The target is a late competence development ComFB family protein from Eubacteriales, possibly a single domain of it.

Target sequence: MQLKNYMEEVVASVIKRVLKDANCCTCEKCINDVTAIALNNLPPRYIVTEEGELYLKFREIQQQYEVDAIAAILRAAEIVKKNPRHA

Starting nanobody, numbered sequentially along the chain: QVQLVESGGGSVQAGGSLRLSCAASGNTDSIAYMGWFRQGPGKEREGVASIRAGGDSTYYTDSVKGRFTISQDNAKNTIYLQMNSLKPEDTAMYFCAGLAEEEVSRNAYLLRLYWGRGTQVTVSS

Predicted starting complex, target first:
């Protein structure tokens, strides 16, 4: 079984919208930097059941995790905006 | 371990009603969400309704909104699905599911999905 941190999918699902609303650059480098910082500040949630594709069907859990992810993304975006690593 | 046992399935004519129950037993303290999924003939399993354990937050798939109501009795570790205005397309095997959030250390969680055996709902025209 391949171990997967569900929070990676949650961050990926909202990051472009959140960065656009926060006036942060949405280029690939900035998205990767914000994603990494956000994930380092989110409690991981590892899926240990082989029916993993069905986790996305529990919409309330996705909504709660999205709230946490957006907060982490916004904090990460402030860091990236001050020190962008693109030309 | 968590066991989920569904009941209340059966056959009904279109426009009728059924009430499904799902009782959870075992190590239920870690269950964060419970819900109902269904699988019709030749179709993939789809989410129908879910509820946050011990809370009021609910979700319904669009095709059942206004007709189905999910509820819970926290003292019995049981959820219910009240199905009204049933249609032939609601015919499916209905499964109870529970999602556990198991904290294994500070700031780390394991996610486990538990399934019941299913209960058949058949709606005839």
């Amino acid at each position: 079984m391949q171990l997967k941190n569900y929070m990676e999918e949650v961050v990926a699902s909202v990051i472009k919208r959140v960065l656009k609303d926060a006036n942060c650059c949405t280029c690939e480098k900035c998205i990767n930097d914000v994603t990494a910082i956000a994930l380092n500040n989110l409690p991981p949630r590892y899926i240990v059941t082989e029916e993993g594709e069905l986790y996305l069907k529990f919409r309330e859990i996705q909504q709660q995790y999205e709230v946490d992810a957006i907060a982490a993304i916004l904090r990460a975006a402030e860091i990236v905006k001050k020190n962008p690593r693109h030309a | 371990q968590v066991q989920l046992v569904e009941s209340g399935g059966g056959s009904v004519q279109a426009g009728g009603s059924l009430r499904l129950s799902c009782a959870a037993s075992g190590n239920t303290d870690s269950i964060a969400y419970m819900g109902w999924f269904r699988q019709g003939p030749g179709k993939e399993r789809e989410g129908v309704a879910s509820i946050r354990a011990g809370g009021d937050s609910t979700y319904y798939t669009d095709s059942v909104k206004g007709r189905f109501t999910i509820s819970q009795d926290n003292a019995k570790n049981t959820i219910y699905l009240q199905m009204n205005s049933l249609k032939p397309e609601d015919t499916a095997m209905y499964f109870c599911a529970g999602l556990a959030e198991e904290e294994v250390s500070r700031n780390a969680y394991l996610l486990r999905l538990y399934w019941g055996r299913g209960t058949q709902v058949t709606v005839s025209s």

All structures and binding effects described here come from computation rather than measurement.

Round 1 introduces Ala97Thr and Tyr109Gln into the nanobody, and the result is inferior to the starting sequence by the score. Both sit in CDR3, where Ala97 rests against target Phe58, and Tyr109 lies against target Pro43 and Arg45 while hydrogen bonding, backbone to backbone, with Pro44 and Tyr46. The variant cannot be placed reliably. Glutamine may be a poor substitute for that broad ring, or threonine may crowd Phe58.

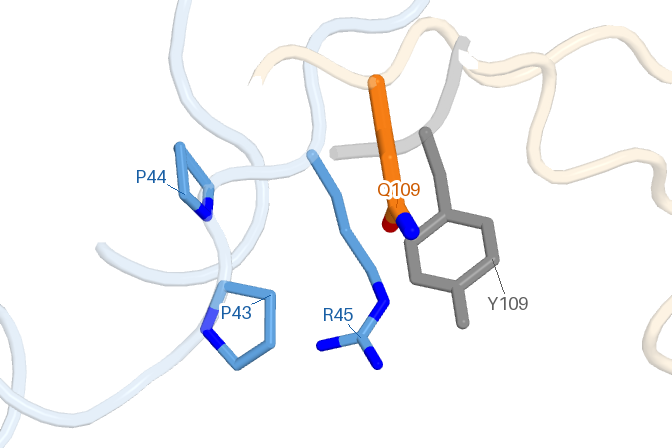
Tyr109Gln beside target Pro43, Pro44 and Arg45, with the old side chain gray, the new one orange and the target's residues blue. The close-ups each come from a single predicted structure, whose polar contacts are dashed; a bond that most other predictions lack is treated as absent in the text.

Round 2 tries Thr58Ala in CDR2, and the prediction is essentially unchanged. Either side chain only grazes target Glu60, so the threonine probably contributes little. Binder Asn107 gains a contact with target Pro43, but the starting sequence remains the parent.

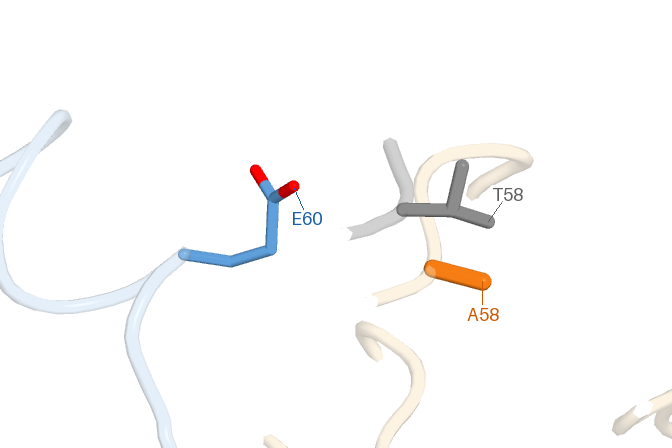
Thr58Ala near target Glu60.

With Leu111Phe and Arg112Glu, both in CDR3, round 3 comes out behind in the prediction. Leu111 nestles among target Tyr6, Arg45, Ile47 and Tyr55, and its backbone pairs with target Tyr46 and Val48. Arg112 leans on that same valine. No dependable binding mode emerges, and either the larger ring or the reversed charge could be responsible.

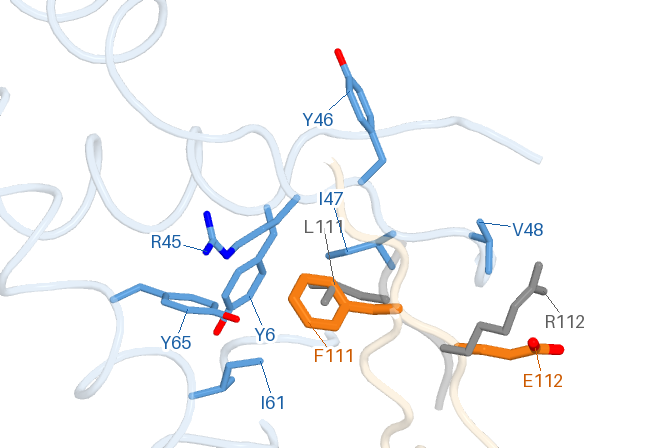
Leu111Phe and Arg112Glu with target Tyr6, Arg45, Ile47, Val48 and nearby residues.

Round 4 changes the same pair through Leu111Tyr and Arg112Tyr, and is inferior by the score. The model again leaves the nanobody's placement uncertain, this time with no added negative charge. The shared feature is an aromatic ring at binder position 111, which suggests that the space around the leucine is restricted.

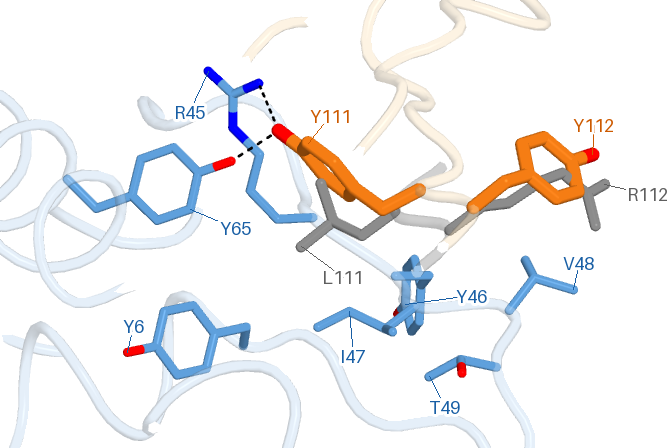
Leu111Tyr and Arg112Tyr with target Tyr6, Arg45, Ile47, Val48 and nearby residues.

Tyr59Trp and Leu111Met make up round 5, which falls behind in the prediction. In the parent sequence, CDR2's Tyr59 lies against target Arg59 and Glu60. The variant has no trustworthy docked structure. Methionine is hydrophobic and near leucine in size, so the site may require leucine's branched shape, although the bulky tryptophan could equally be the cause.

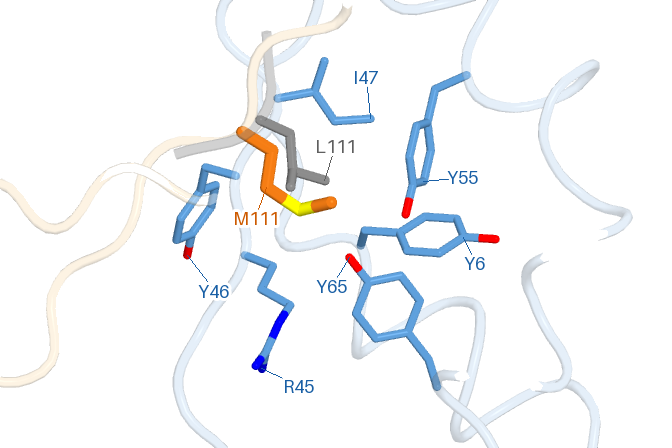
Leu111Met among target Tyr6, Arg45, Tyr46, Ile47, Tyr55 and Tyr65.

Round 6 combines Tyr33Ala in CDR1 with Asn107Tyr in CDR3, and it is superior by the score. Tyr33 touches target Phe58, Glu60 and Ile61, and alanine keeps the hydrophobic contacts with Phe58 and Ile61. Position 107 only brushes target Pro43 and Pro44, before and after.

Elsewhere, binder Arg52 gains a backbone hydrogen bond to target Glu60 and binder Leu113 reaches target Leu54, while binder Tyr59 loses its contact with Glu60. Removing the ring may let CDR2 settle more favorably, though the two mutations are not separated here. Both enter the parent sequence.

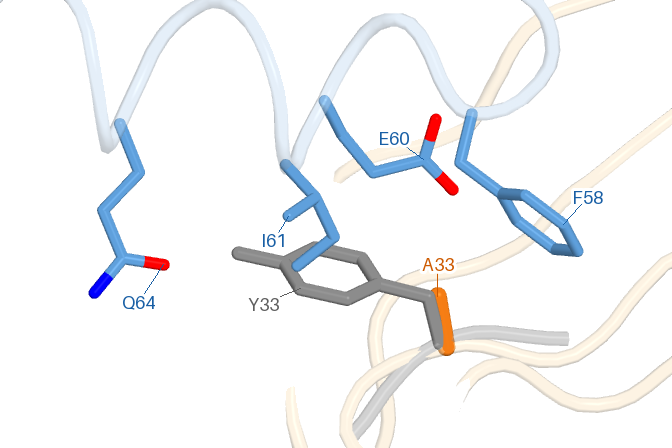
Tyr33Ala beside target Phe58, Glu60, Ile61 and Gln64.

In round 7, Tyr107Phe and Arg112Glu leave the score about level, and neither is kept. Phenylalanine stays as peripheral to the target's prolines as tyrosine, and Glu112 gives up the contact with target Val48. Since the charge reversal is tolerated here, Leu111Phe becomes the likelier cause of round 3's loss.

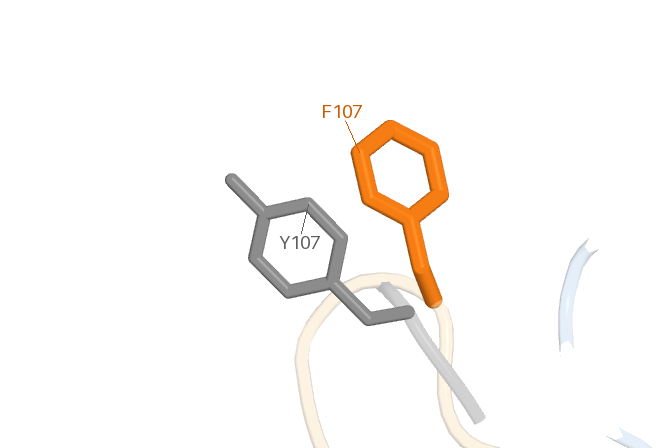
Tyr107Phe, with no target residue close enough to be drawn.

Round 8 makes the single CDR3 mutation Glu101Gln and comes out far behind in the prediction. Glu101 forms a salt bridge with target Arg45, and both touches and hydrogen bonds to target Tyr65. With glutamine, the model finds no convincing complex. The two side chains are nearly the same shape, but only glutamate is charged, so the salt bridge appears central to predicted binding.

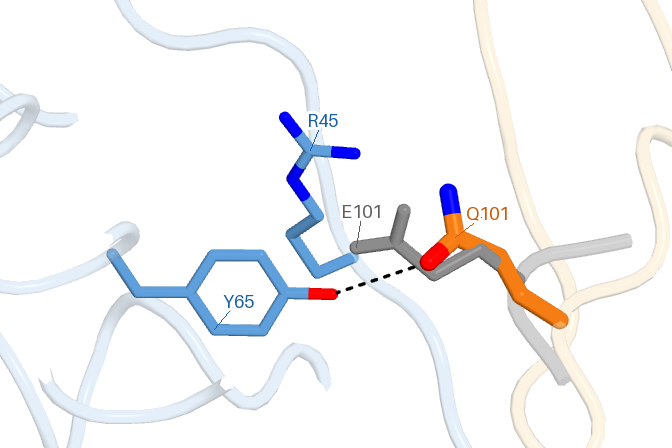
Glu101Gln beside target Arg45 and Tyr65.

Leu110Tyr, also in CDR3, puts round 9 ahead in the prediction. Tyrosine keeps the leucine's contacts with target Tyr46 and Val48, and its broad ring plausibly covers this surface better. Binder Ala108 now meets target Pro44, and binder Leu113 gains a contact and a backbone hydrogen bond with target Thr49. The gain belongs to this mutation alone, and it joins the parent sequence.

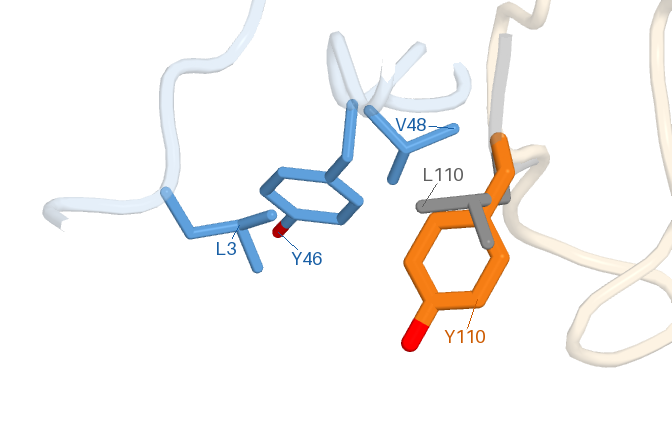
Leu110Tyr with target Leu3, Tyr46 and Val48.

Round 10 pairs Leu99Tyr with Leu111Phe and is far inferior by the score. Binder Leu99, in CDR3, sits against target Phe58 and Ile61, while Leu111 in this parent fits between target Tyr6, Arg45 and Tyr65. The variant cannot be docked with confidence. Both mutations put rigid rings where leucines already meet the target, so crowding is a reasonable guess.

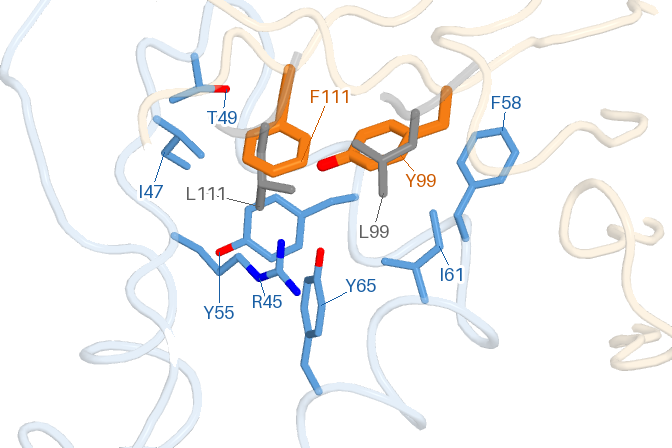
Leu99Tyr and Leu111Phe with target Arg45, Ile47, Phe58, Ile61, Tyr65 and nearby residues.

For round 11, Gly35Ala in CDR1 and Arg52Trp in CDR2 leave the design well behind in the prediction. Gly35 lies at the edge of target Phe58, and Arg52 makes its backbone hydrogen bond to target Glu60. The new arrangement is too uncertain to interpret. A methyl group might intrude on Phe58, or tryptophan might displace CDR2 while removing a positive charge near the glutamate.

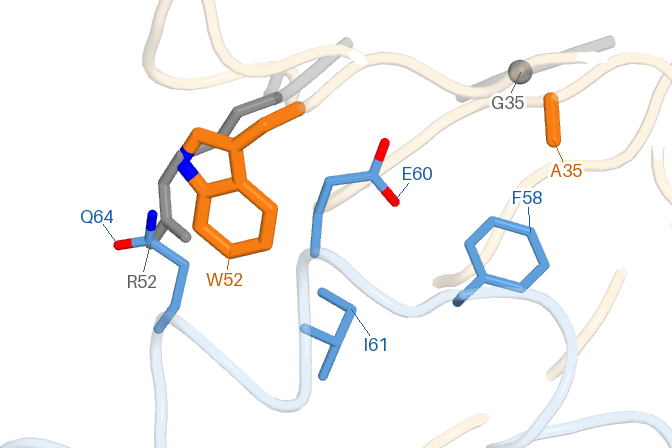
Gly35Ala and Arg52Trp near target Phe58, Glu60, Ile61 and Gln64.

Round 12 tests Ala33Tyr with Leu113Phe, a combination that proves far inferior by the score. Binder Ala33 touches target Phe58 and Ile61, and CDR3's Leu113 touches target Thr49, Leu54 and Phe58. No reliable complex is found. Both mutations add bulk around Phe58, and the first undoes part of round 6.

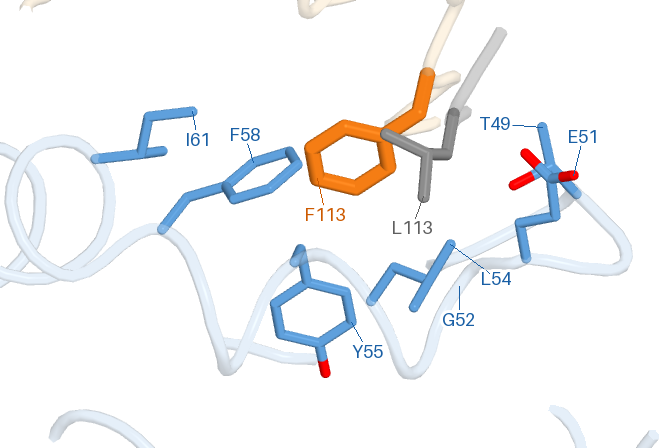
Leu113Phe with target Thr49, Leu54, Tyr55, Phe58 and nearby residues.

Ala33Tyr returns alongside Ser50Asn in round 13, which lands far behind in the prediction. Ser50, in CDR2, rests against target Phe58 and hydrogen bonds to target Glu60. Asparagine can also donate a hydrogen bond but needs more room, and the variant's placement is again unresolved. Tyr33 is common to this loss and the previous one, which supports alanine there without clearing either partner mutation.

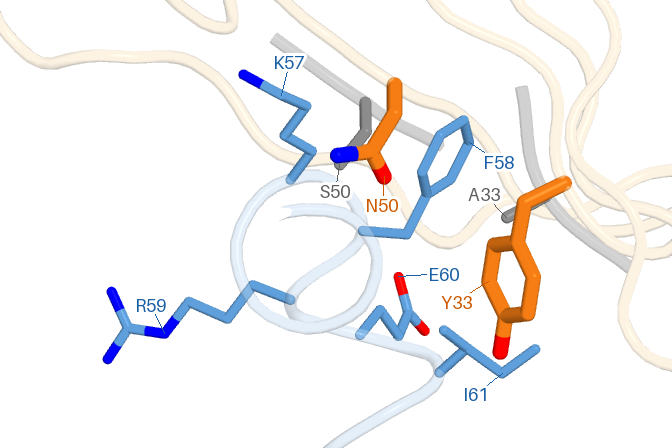
Ala33Tyr and Ser50Asn with target Lys57, Phe58, Arg59, Glu60 and Ile61.

Round 14 brings Tyr107Asn and Leu113Tyr, and the design comes out ahead in the prediction. The restored Asn107 makes firmer contact with target Pro43. Tyr113 keeps target Phe58, trades Thr49 and Leu54 for Lys57, and hydrogen bonds to that lysine's backbone. Binder Leu111 gains target Ile47 but loses its backbone pairing with Val48. Binder Arg112 also leaves Val48, and Glu101 lies less closely against target Tyr65.

A ring with a hydroxyl suits a spot offering both hydrophobic surface and an available backbone partner. Round 12's phenylalanine lacks that hydroxyl, but it comes with Tyr33, so the comparison is only suggestive. Both mutations are carried forward.

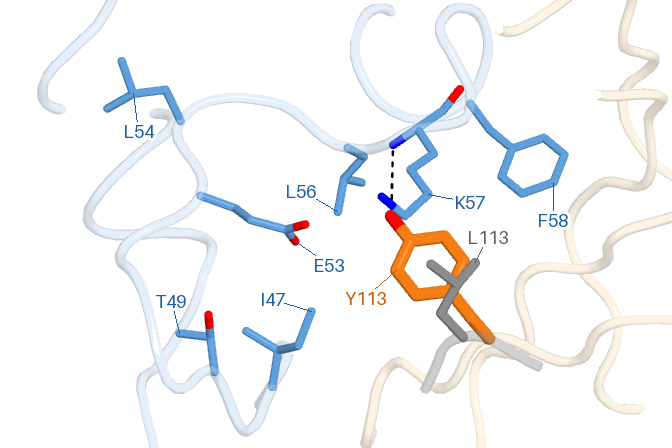
Leu113Tyr with target Thr49, Leu54, Lys57, Phe58 and nearby residues.

In round 15, Leu99Trp and Leu111Ala are far inferior by the score. Trp99 still meets target Phe58 and Ile61, but Ala111 merely skims target Ile47 and Val48, losing Tyr6, Arg45, Tyr65 and the backbone pairing with Tyr46. Binder Ala108 and Tyr109 lose their links to target Pro44, and binder Ala32 leaves Ile61. New CDR2 contacts with target Glu60 do not compensate. Emptying the leucine's site seems to loosen the neighboring stretch of CDR3, though tryptophan may contribute.

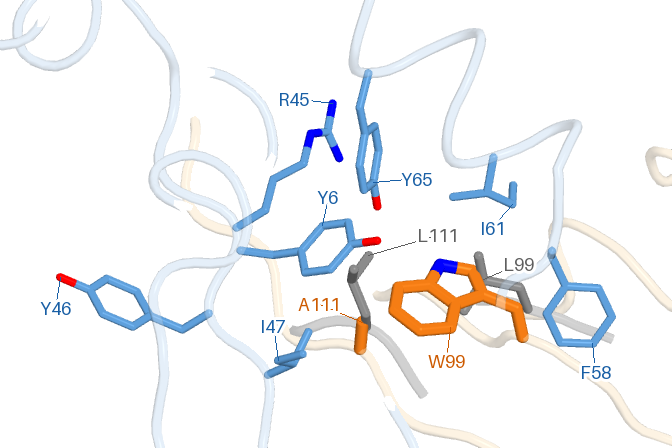
Leu99Trp and Leu111Ala with target Tyr6, Arg45, Tyr46, Ile47, Phe58, Ile61 and Tyr65.

Round 16 applies Gly54Ser and Tyr59Ser to CDR2, with no clear change in the prediction. Position 54 has no lasting target contact either way. Ser59 exchanges the tyrosine's contact with target Arg59 for hydrogen bonding to target Glu60. Binder Ser57 reaches Glu60 and binder Arg52 bonds to target Gln64, while binder Ile51 loses its backbone bond to Glu60. These exchanges appear to cancel, and the parent sequence stays.

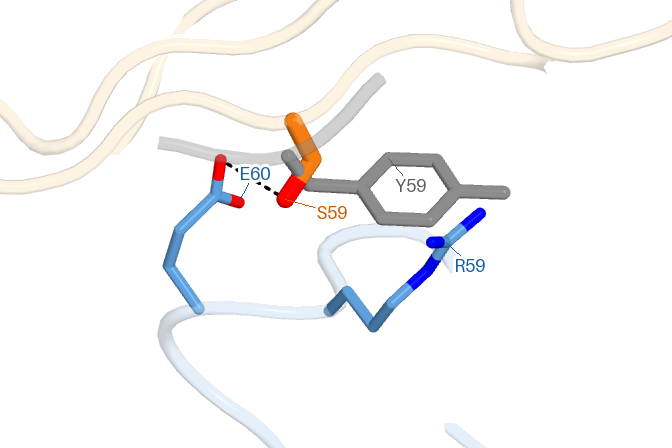
Tyr59Ser beside target Arg59 and Glu60.

Thr58Gly and Ala97Ser leave round 17 roughly tied by the score. Glycine drops a marginal contact with target Glu60, and serine, like alanine, only just reaches target Phe58. Binder Arg52 and Tyr59 gain hydrogen bonds to target Gln64 and Gln63 respectively, while binder Asn107 leaves target Pro43. Added polar contacts do not necessarily improve a prediction, and neither mutation is retained.

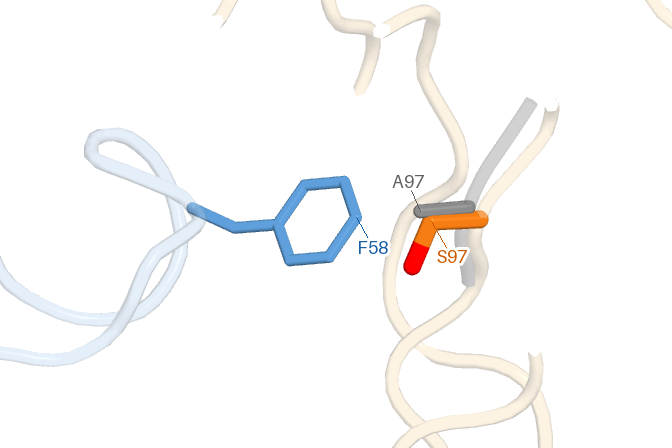
Ala97Ser near target Phe58.

Round 18, with Gly35Ser and Ser50Asp, comes out far behind in the prediction. Ser35 presses closer to target Phe58, while Asp50 leaves that ring, lies against target Glu60 and hydrogen bonds to the target backbone at Arg59 and Glu60. Binder Tyr113 loses its bond to target Lys57, binder Ile51 its bond to Glu60, and binder Ala32 its contact with Ile61. Despite some gains by binder Arg52 and Tyr59, placing an acid beside a glutamate is probably costly, and Ser35 may add crowding.

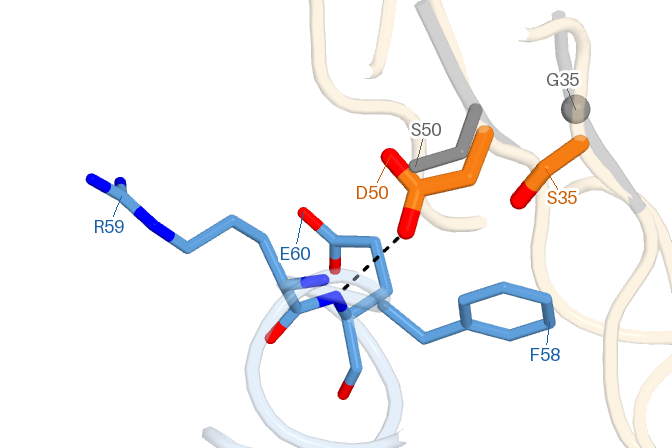
Gly35Ser and Ser50Asp with target Phe58, Arg59 and Glu60.

Round 19 combines Ser50Val with Asn107Pro and is far inferior by the score. Valine lacks the hydroxyl that bonds to target Glu60, and proline constrains the CDR3 backbone where asparagine meets target Pro43. The model gives no credible placement. Every replacement of Ser50 accompanies a large loss, suggesting a need for a small hydroxyl side chain, although none is tested alone.

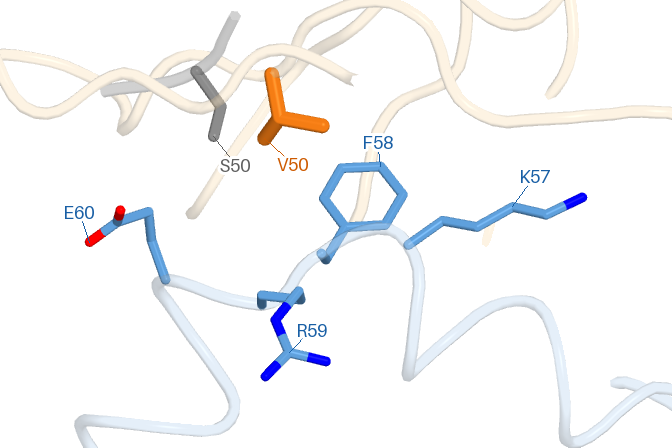
Ser50Val with target Lys57, Phe58, Arg59 and Glu60.

The best design is the one from round 14, carrying Tyr33Ala, Leu110Tyr and Leu113Tyr. It is far superior to the start by the score, and its interface is predicted with confidence.

Final sequence: QVQLVESGGGSVQAGGSLRLSCAASGNTDSIAAMGWFRQGPGKEREGVASIRAGGDSTYYTDSVKGRFTISQDNAKNTIYLQMNSLKPEDTAMYFCAGLAEEEVSRNAYYLRYYWGRGTQVTVSS

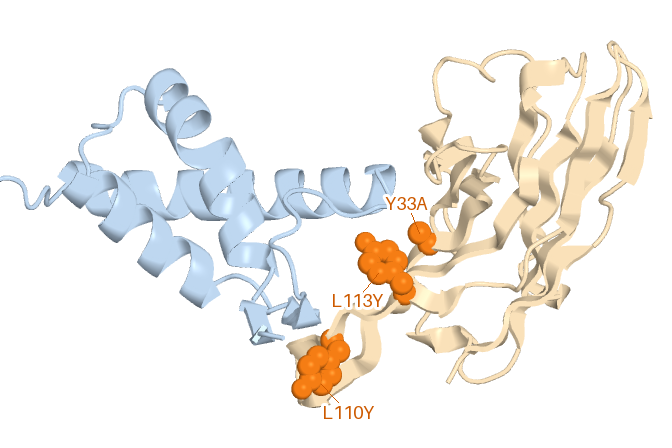
The final complex, with the target pale blue, the binder pale orange and side chains that differ from the start as orange spheres.

The predictions favor a binder that holds two regions of this target. Along the target's Pro43 to Ile47 segment, CDR3 pairs its backbone with Pro44 and Tyr46. Here they favor a negatively charged Glu101 facing target Arg45 and Tyr65, and a tyrosine at position 110 covering target Leu3 and Tyr46, the two preferences backed by single mutations. Paired mutations also support keeping Tyr109, and a medium, branched leucine at 111 among target Tyr6, Arg45, Ile47 and Tyr65.

Around target Phe58 and Ile61, the predictions favor compact side chains: Ala33, Gly35, Leu99, and a Ser50 that hydrogen bonds to target Glu60. Framework Phe37 and Trp115 support the side by target Lys57, where Tyr113 offers both a ring and a hydrogen bond. Binder positions 54, 58 and 112 appear more forgiving, as does a small residue at 59 or 97. The changes to avoid, according to the predictions, are neutralizing Glu101, enlarging or shrinking Leu111, adding bulk at 33, 35 or 99, and replacing Ser50 with a larger, acidic or purely hydrophobic side chain.